# Substitutions in a minibinder against an IrrE N-terminal-like domain-containing protein

Our target was an IrrE N-terminal-like domain-containing protein.

Target sequence: MMTPETVCQEKGIDLVYFDGRGTNTPGMFNKKHNVIAIDTYLDGVYKHKVIYHELGHREHTASYYKLNKEKAELQADRCMIHHLLKEELYYWDNMEDFNYIQFMEKYELTSIADEVMIKKELEFLIS

Starting binder sequence: MITKPQLQRLARALSRQIDRGERDGSESDSTIRLLKRVLAELLEAIELIENGEDEKIEFYPSTNN

Computed backbone of the complex, before any changes:
Amino acid sequence: MMTPETVCQEKGIDLVYFDGRGTNTPGMFNKKHNVIAIDTYLDGVYKHKVIYHELGHREHTASYYKLNKEKAELQADRCMIHHLLKEELYYWDNMEDFNYIQFMEKYELTSIADEVMIKKELEFLIS
Amino acid sequence: MITKPQLQRLARALSRQIDRGERDGSESDSTIRLLKRVLAELLEAIELIENGEDEKIEFYPSTNN
């Protein structure tokens, strides 16, 4: 039920696919037209990461991004982590069994900054 | 940071997707329009870079980590 496609649809963002092999670019967001373009050959875990990351740029103008690139990327990663955690927690009847370390490994989110965001977001979602 | 060669690769990939979708009917008209809009923005960004007008680029493809 909760999928990147339904989340994008709910937010008014069109999702299109293309053969992106060889481009070294898994996805991109076009704010002018509210479109996320995604490489159709991404596997499922990585596809979800990329779509939710691009969705996180939804409120970023080009001028904001240019002046605040590092902050904008962290904001997009927080959006990604939020939606990935919502997907994972949706199917857990007993959230005390949820292991954020396993979540980090599944999605290859291993930096200290990732861990801090995951812990904060998890506390928010469980509260 | 995205570069001109990367934008050129993306533009070619989108152009191929549009051509296939139109040729074999595998993409809806609305999807083709969206792909064409994204392609147009990529081509505009490339032109701005070529003219030394990078500061005027209003489209930035987001990159993953």

Every structure and binding outcome here was computed by a prediction model, and none was measured.

## The helices and their neighbours

Let's begin with L42M, which left the design a weaker predicted binder. In the binder's second helix, Leu42 had rested against target Met28, and methionine did too. Binder Val38 and Pro61, however, lost their contacts with Met28, which may have outweighed new hydrogen bonds elsewhere. The starting sequence remained our working design.

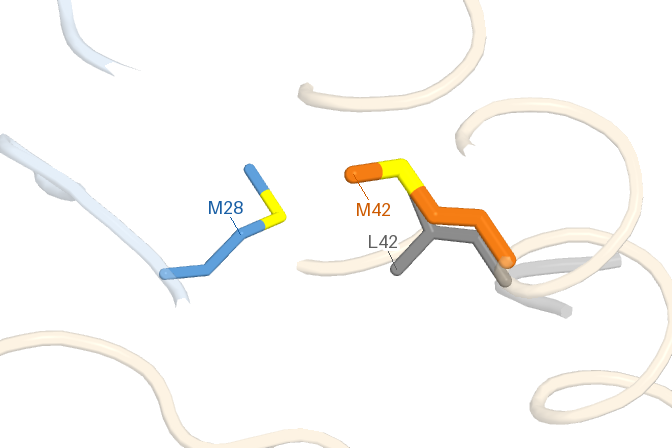
L42M beside target Met28, with the old side chain in gray, the new one in orange and the target's residues in blue. The close-ups each come from a single predicted structure, whose polar contacts are dashed; the discussion ignores those that don't recur across predictions.

The next mutant was L10Y/T63Y, and its predicted effect on binding was unfavorable. Binder Leu10, in the first helix, had nestled among target Phe18, Thr23, Thr25 and Met28, while the binder's loop residue Thr63 only grazed target Glu54. The mutant could not be placed reliably. Tyrosine may have crowded the leucine's site, but neither substitution was tested alone.

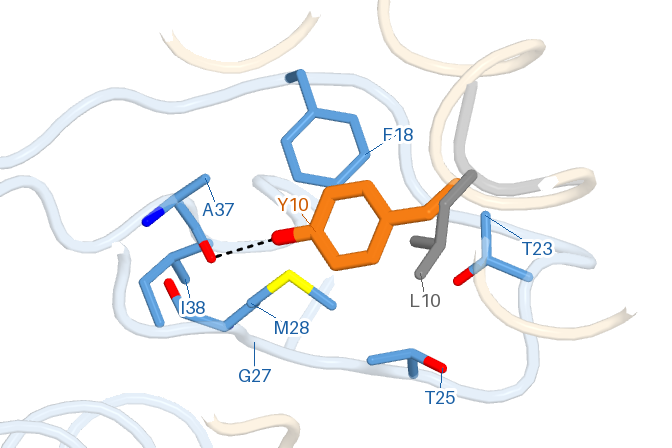
L10Y amid target residues including Phe18, Thr23, Thr25 and Met28.

Now, when it came to S30R, predicted binding got far better. Serine, in the second helix, had had no steady partner, whereas arginine formed a salt bridge with target Asp14, presumably helped by its reach and positive charge. Binder Phe59 also gained contact with target Met28. This became the working design.

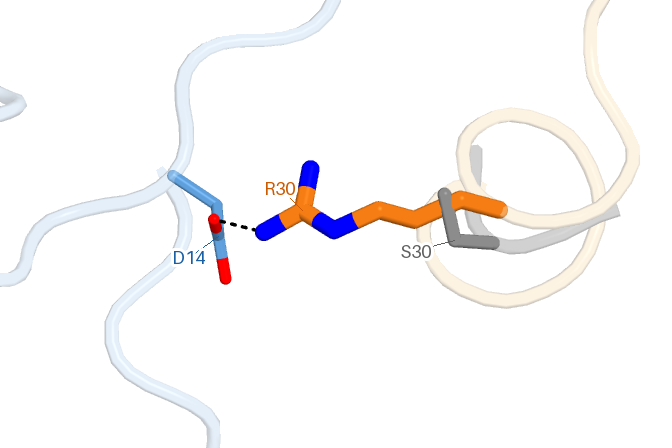
S30R with target Asp14.

Introducing P61L raised the predicted affinity. Proline, in the binder's strand, had only brushed target Thr25, Gly27 and Met28, while leucine settled against Thr25 and Met28. A longer hydrophobic side chain probably filled this space better, and proline generally suits strands poorly. Leu61 was carried forward alongside Arg30.

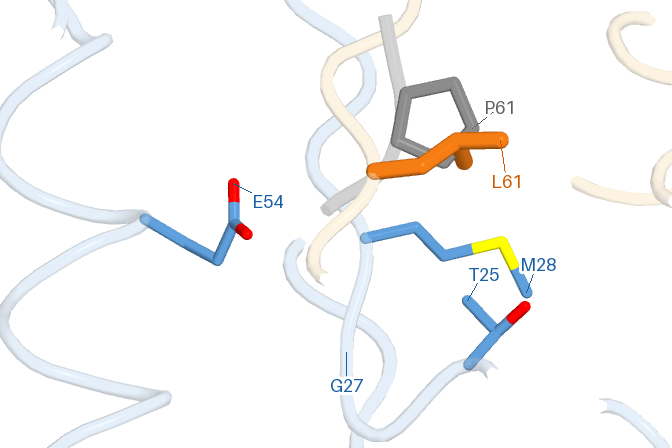
P61L with target Thr25, Gly27, Met28 and Glu54.

By the model's reckoning, M1D bound about as well as the working design. Aspartate turned a glancing contact with target Lys69 into a salt bridge, but such a pair may be worth little at a flexible chain end. It was not kept.

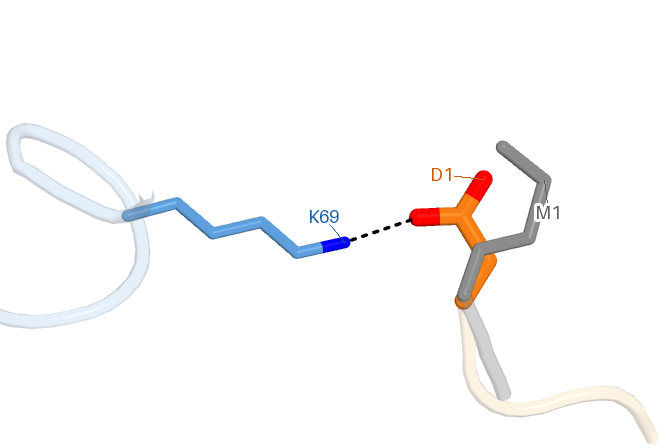
M1D with target Lys69.

## The strand and the polar helix positions

F59K/L61Y left the design a far weaker binder in the prediction. Binder Phe59 had lain against target Met28, Phe29 and Asn30, but lysine found no lasting contact. Tyrosine gave up Leu61's packing and merely skimmed target Phe29 and Asn30. The binder shifted, and its Tyr60 lost a backbone hydrogen bond with target Phe29, so the pair seems to have unseated the strand.

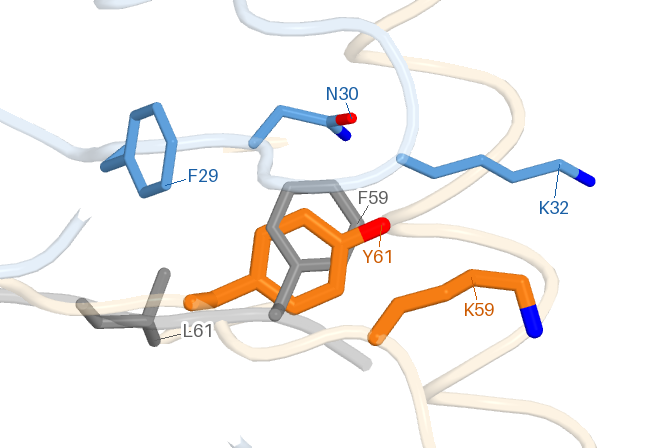
F59K/L61Y near target Phe29, Asn30 and Lys32, with the old binder laid onto the new pose.

For Q6Y, the computed effect on binding was strongly unfavorable. Both side chains hydrogen-bonded from the first helix to target Thr25, so that contact explained little. But binder Leu10 came away from target Phe18, and binder Phe59 from target Met28 and Phe29, suggesting that the bulky ring disturbed the wider fit.

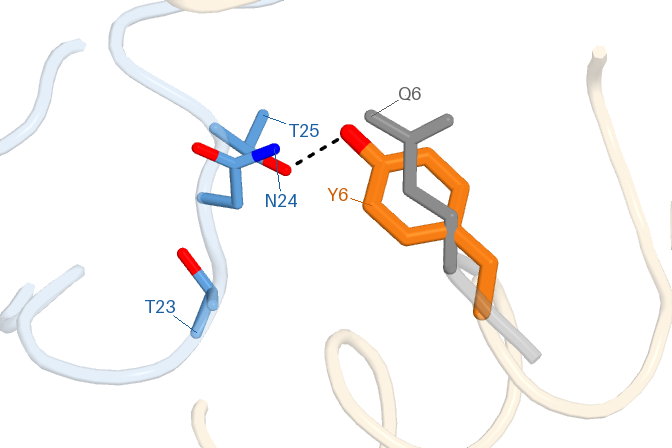
Q6Y with target Thr23, Asn24 and Thr25.

When it came to E41H, modelled binding got far worse. From the second helix, glutamate had touched target Asn30, formed a salt bridge with Lys32 and hydrogen-bonded to His33. Histidine hydrogen-bonded to Asn30 and touched Lys32, whose salt bridge passed to binder Glu44. The lost bonds or an awkwardly fitting ring could have been responsible, and this mutant could not tell us which.

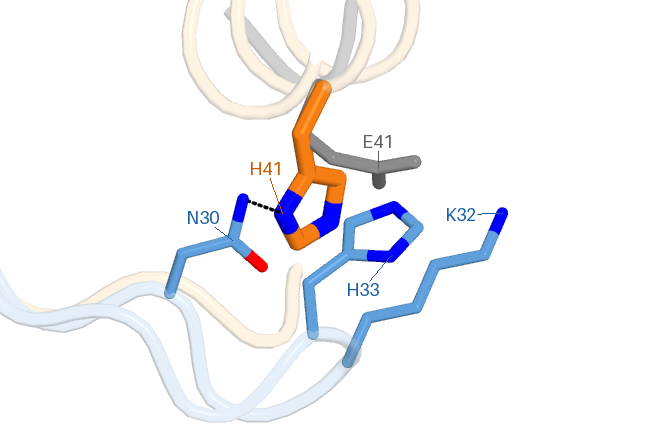
E41H with target Asn30, Lys32 and His33.

## The strand and the loop leading into it

Introducing E55D kept the predicted affinity about level. Either acid in this binder loop leaned on target Lys66, so side-chain length apparently mattered little. The working design retained Glu55.

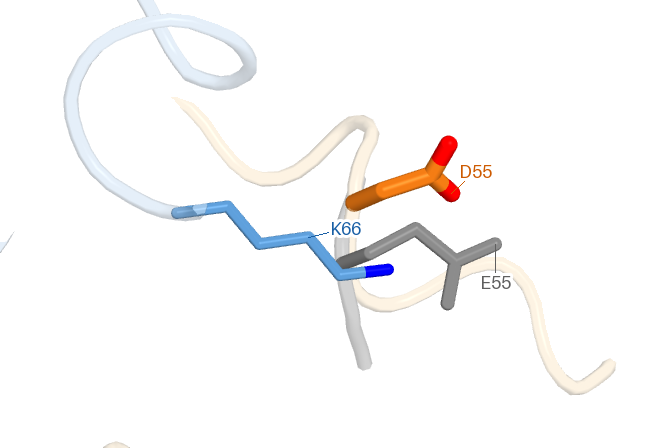
E55D with target Lys66.

The model rated S62T about as good a binder as the working design. Threonine preserved the strand's backbone pairing with target Gly27 and its hydrogen bonds to target Glu54. It added a contact with target Val50 but lost a side-chain hydrogen bond to Gly27, perhaps an even trade. Serine stayed.

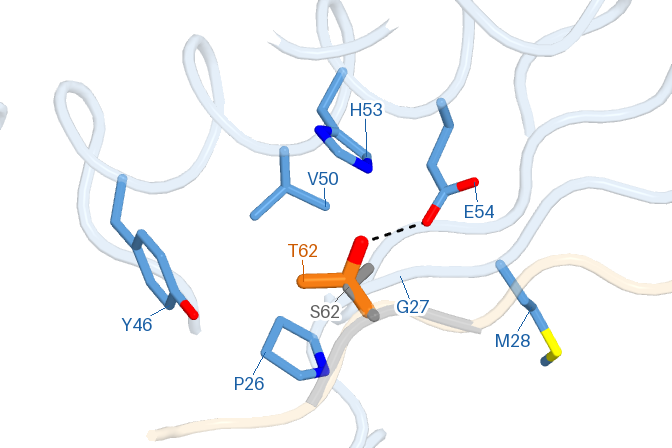
S62T among target residues including Pro26, Gly27, Val50 and Glu54.

F59R left us with a far weaker predicted binder. Arginine still touched target Asn30 but let go of Met28 and Phe29, and binder Tyr60 again lost its backbone bond to Phe29. Here a single substitution was enough, suggesting that a long, positive side chain at this position interfered with strand pairing.

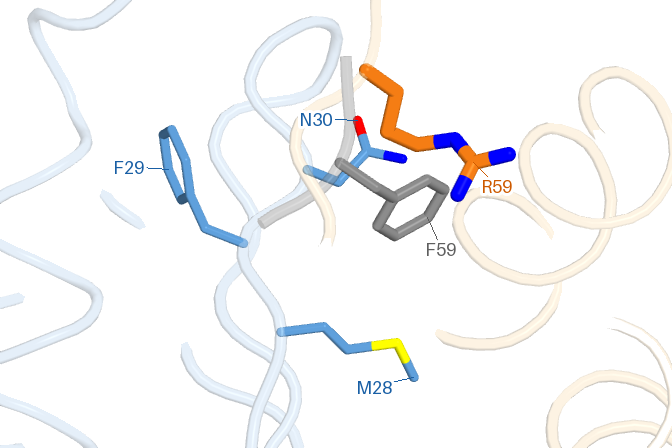
F59R with target Met28, Phe29 and Asn30.

Next came K56E, whose computed effect was neutral. Lysine in this loop had made no stable contact, and glutamate scarcely reached target Ala62, so the reversed charge probably had little to act on. It was not carried forward.

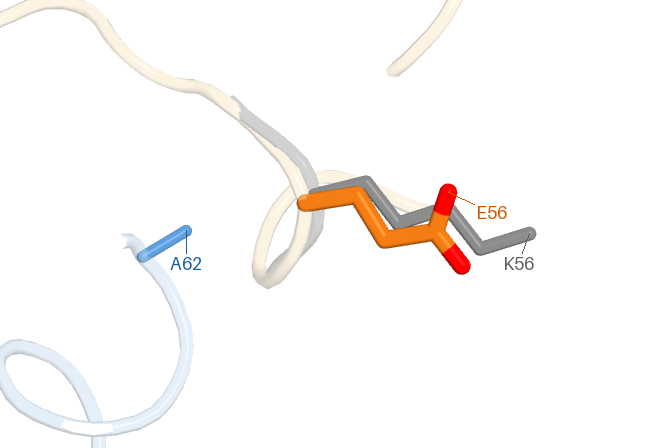
K56E with target Ala62.

## The second helix together with the strand

With R30S/L61I, predicted binding stayed about where it was. Serine gave up the salt bridge to target Asp14, and isoleucine packed against target Met28 but no longer Thr25. Given how much Arg30 had helped earlier, the contacts did not explain this. Isoleucine, which favors strands, may have compensated, but it was never tested alone. The working design kept Arg30 and Leu61.

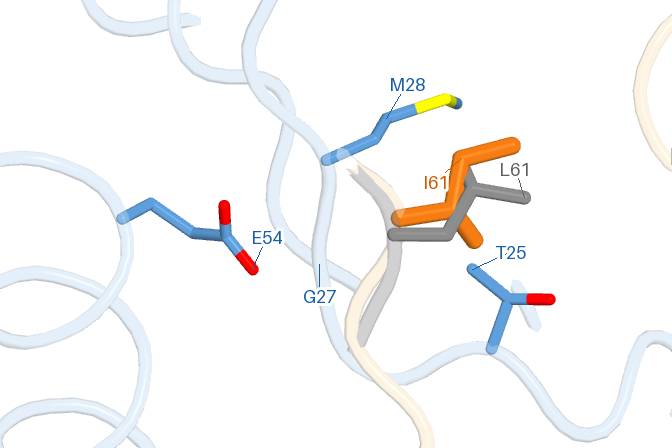
L61I with target Thr25, Gly27, Met28 and Glu54.

Introducing E41G/F59L raised the expected affinity. Notice that both positions lost contacts: glycine gave up the bonds to target Lys32 and His33, and leucine retained only target Asn30. Elsewhere, though, binder Arg37 gained a salt bridge with target Asp14 and a hydrogen bond to the His33 backbone, and binder Val38 reached target Ala37. Smaller residues may have let the second helix settle better, though we could credit neither substitution separately. Both entered the working design.

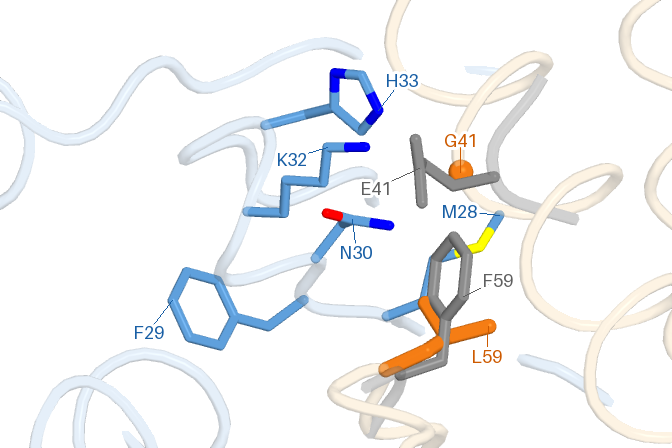
E41G/F59L with target Met28, Phe29, Asn30, Lys32 and His33.

By the model's reckoning, L42M on this background was about as good a binder as the working design. Leucine now hardly reached target Met28. Methionine restored that packing, while binder Glu58 stopped packing against target Lys31. The earlier penalty thus seemed to depend on the surrounding sequence. Leucine stayed.

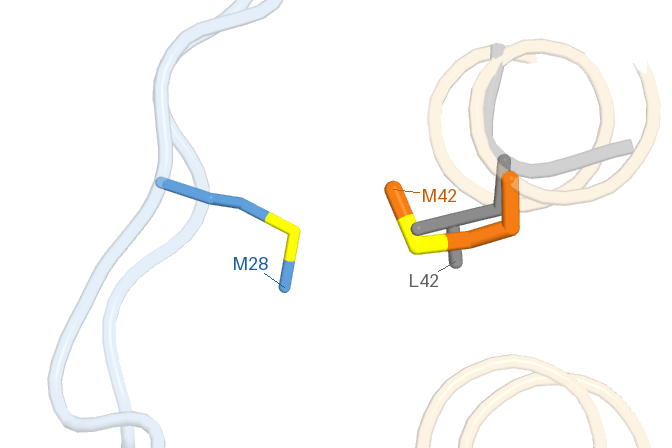
L42M with target Met28.

## The strand and the tail beyond it

Y60F left the design an equally good predicted binder. Phenylalanine kept the backbone bond to target Phe29 and the packing against target Phe29, His57 and Tyr65, and added His60. The hydroxyl therefore looked dispensable, although the working design retained tyrosine.

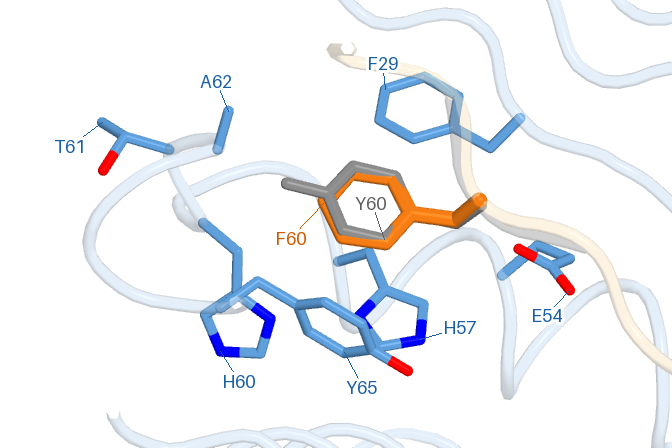
Y60F among target residues including Phe29, His57, His60 and Tyr65.

For T63N, the modelled effect was neutral. This tail position exchanged a backbone hydrogen bond to target Asn24 for faint contacts with target Pro26 and Tyr46, suggesting that the bond was not essential. The substitution was not kept.

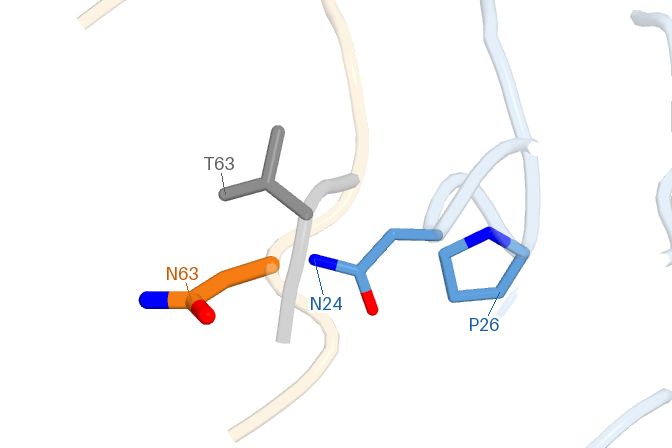
T63N with target Asn24 and Pro26.

And when it came to N65Y, predicted binding stayed roughly unchanged. Asparagine had only grazed target Pro26 and Tyr46. Tyrosine lay against target Tyr46 and His53 and hydrogen-bonded to both, as well as to Asp77. Perhaps the cost of pinning down a loose chain end offset those gains. Asparagine stayed.

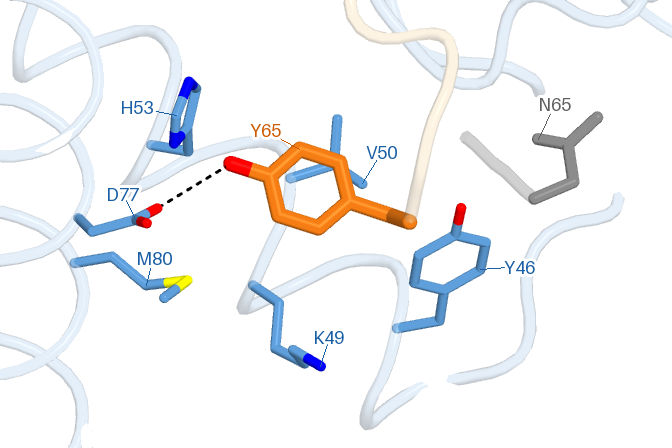
N65Y near target Tyr46, His53 and Asp77, with the old binder laid onto the new pose.

## The whole interface

The best design overall carried S30R/E41G/F59L/P61L and was predicted to bind far better than the start, with a confidently modelled interface.

Final binder sequence: MITKPQLQRLARALSRQIDRGERDGSESDRTIRLLKRVLAGLLEAIELIENGEDEKIELYLSTNN

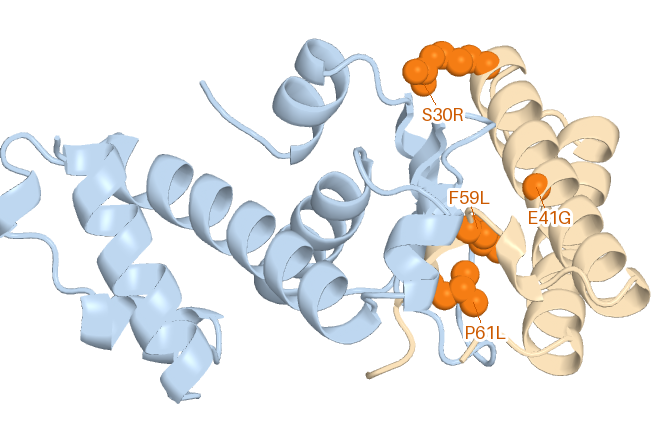
The final complex, with the target in pale blue, the binder in pale orange and the side chains that differ from the start as orange spheres.

So what did this target want? The predictions favored a binder strand paired with the target's backbone, Tyr60 opposite target Phe29 and Ser62 opposite target Gly27. Along that strand they favored a hydrophobic residue at 59, an aromatic ring at 60, leucine or possibly isoleucine at 61, and a small hydroxyl-bearing residue at 62, facing target Glu54.

On the helices, binder Leu10, Leu14, Leu34, Leu35 and Val38 covered the target's hydrophobic patch of Val16, Phe18, Met28 and Val35, with binder Gln6 and Gln17 supplying hydrogen bonds. The predictions also favored arginine within reach of target Asp14, and glycine at binder position 41 when paired with leucine at 59.

They disfavored a positive side chain at binder position 59, tyrosine at 6, histidine at 41 and the L10Y/T63Y pair. Extra contacts at the chain ends brought no clear predicted gain, so the advice they supported was to keep the strand paired and the helices well seated.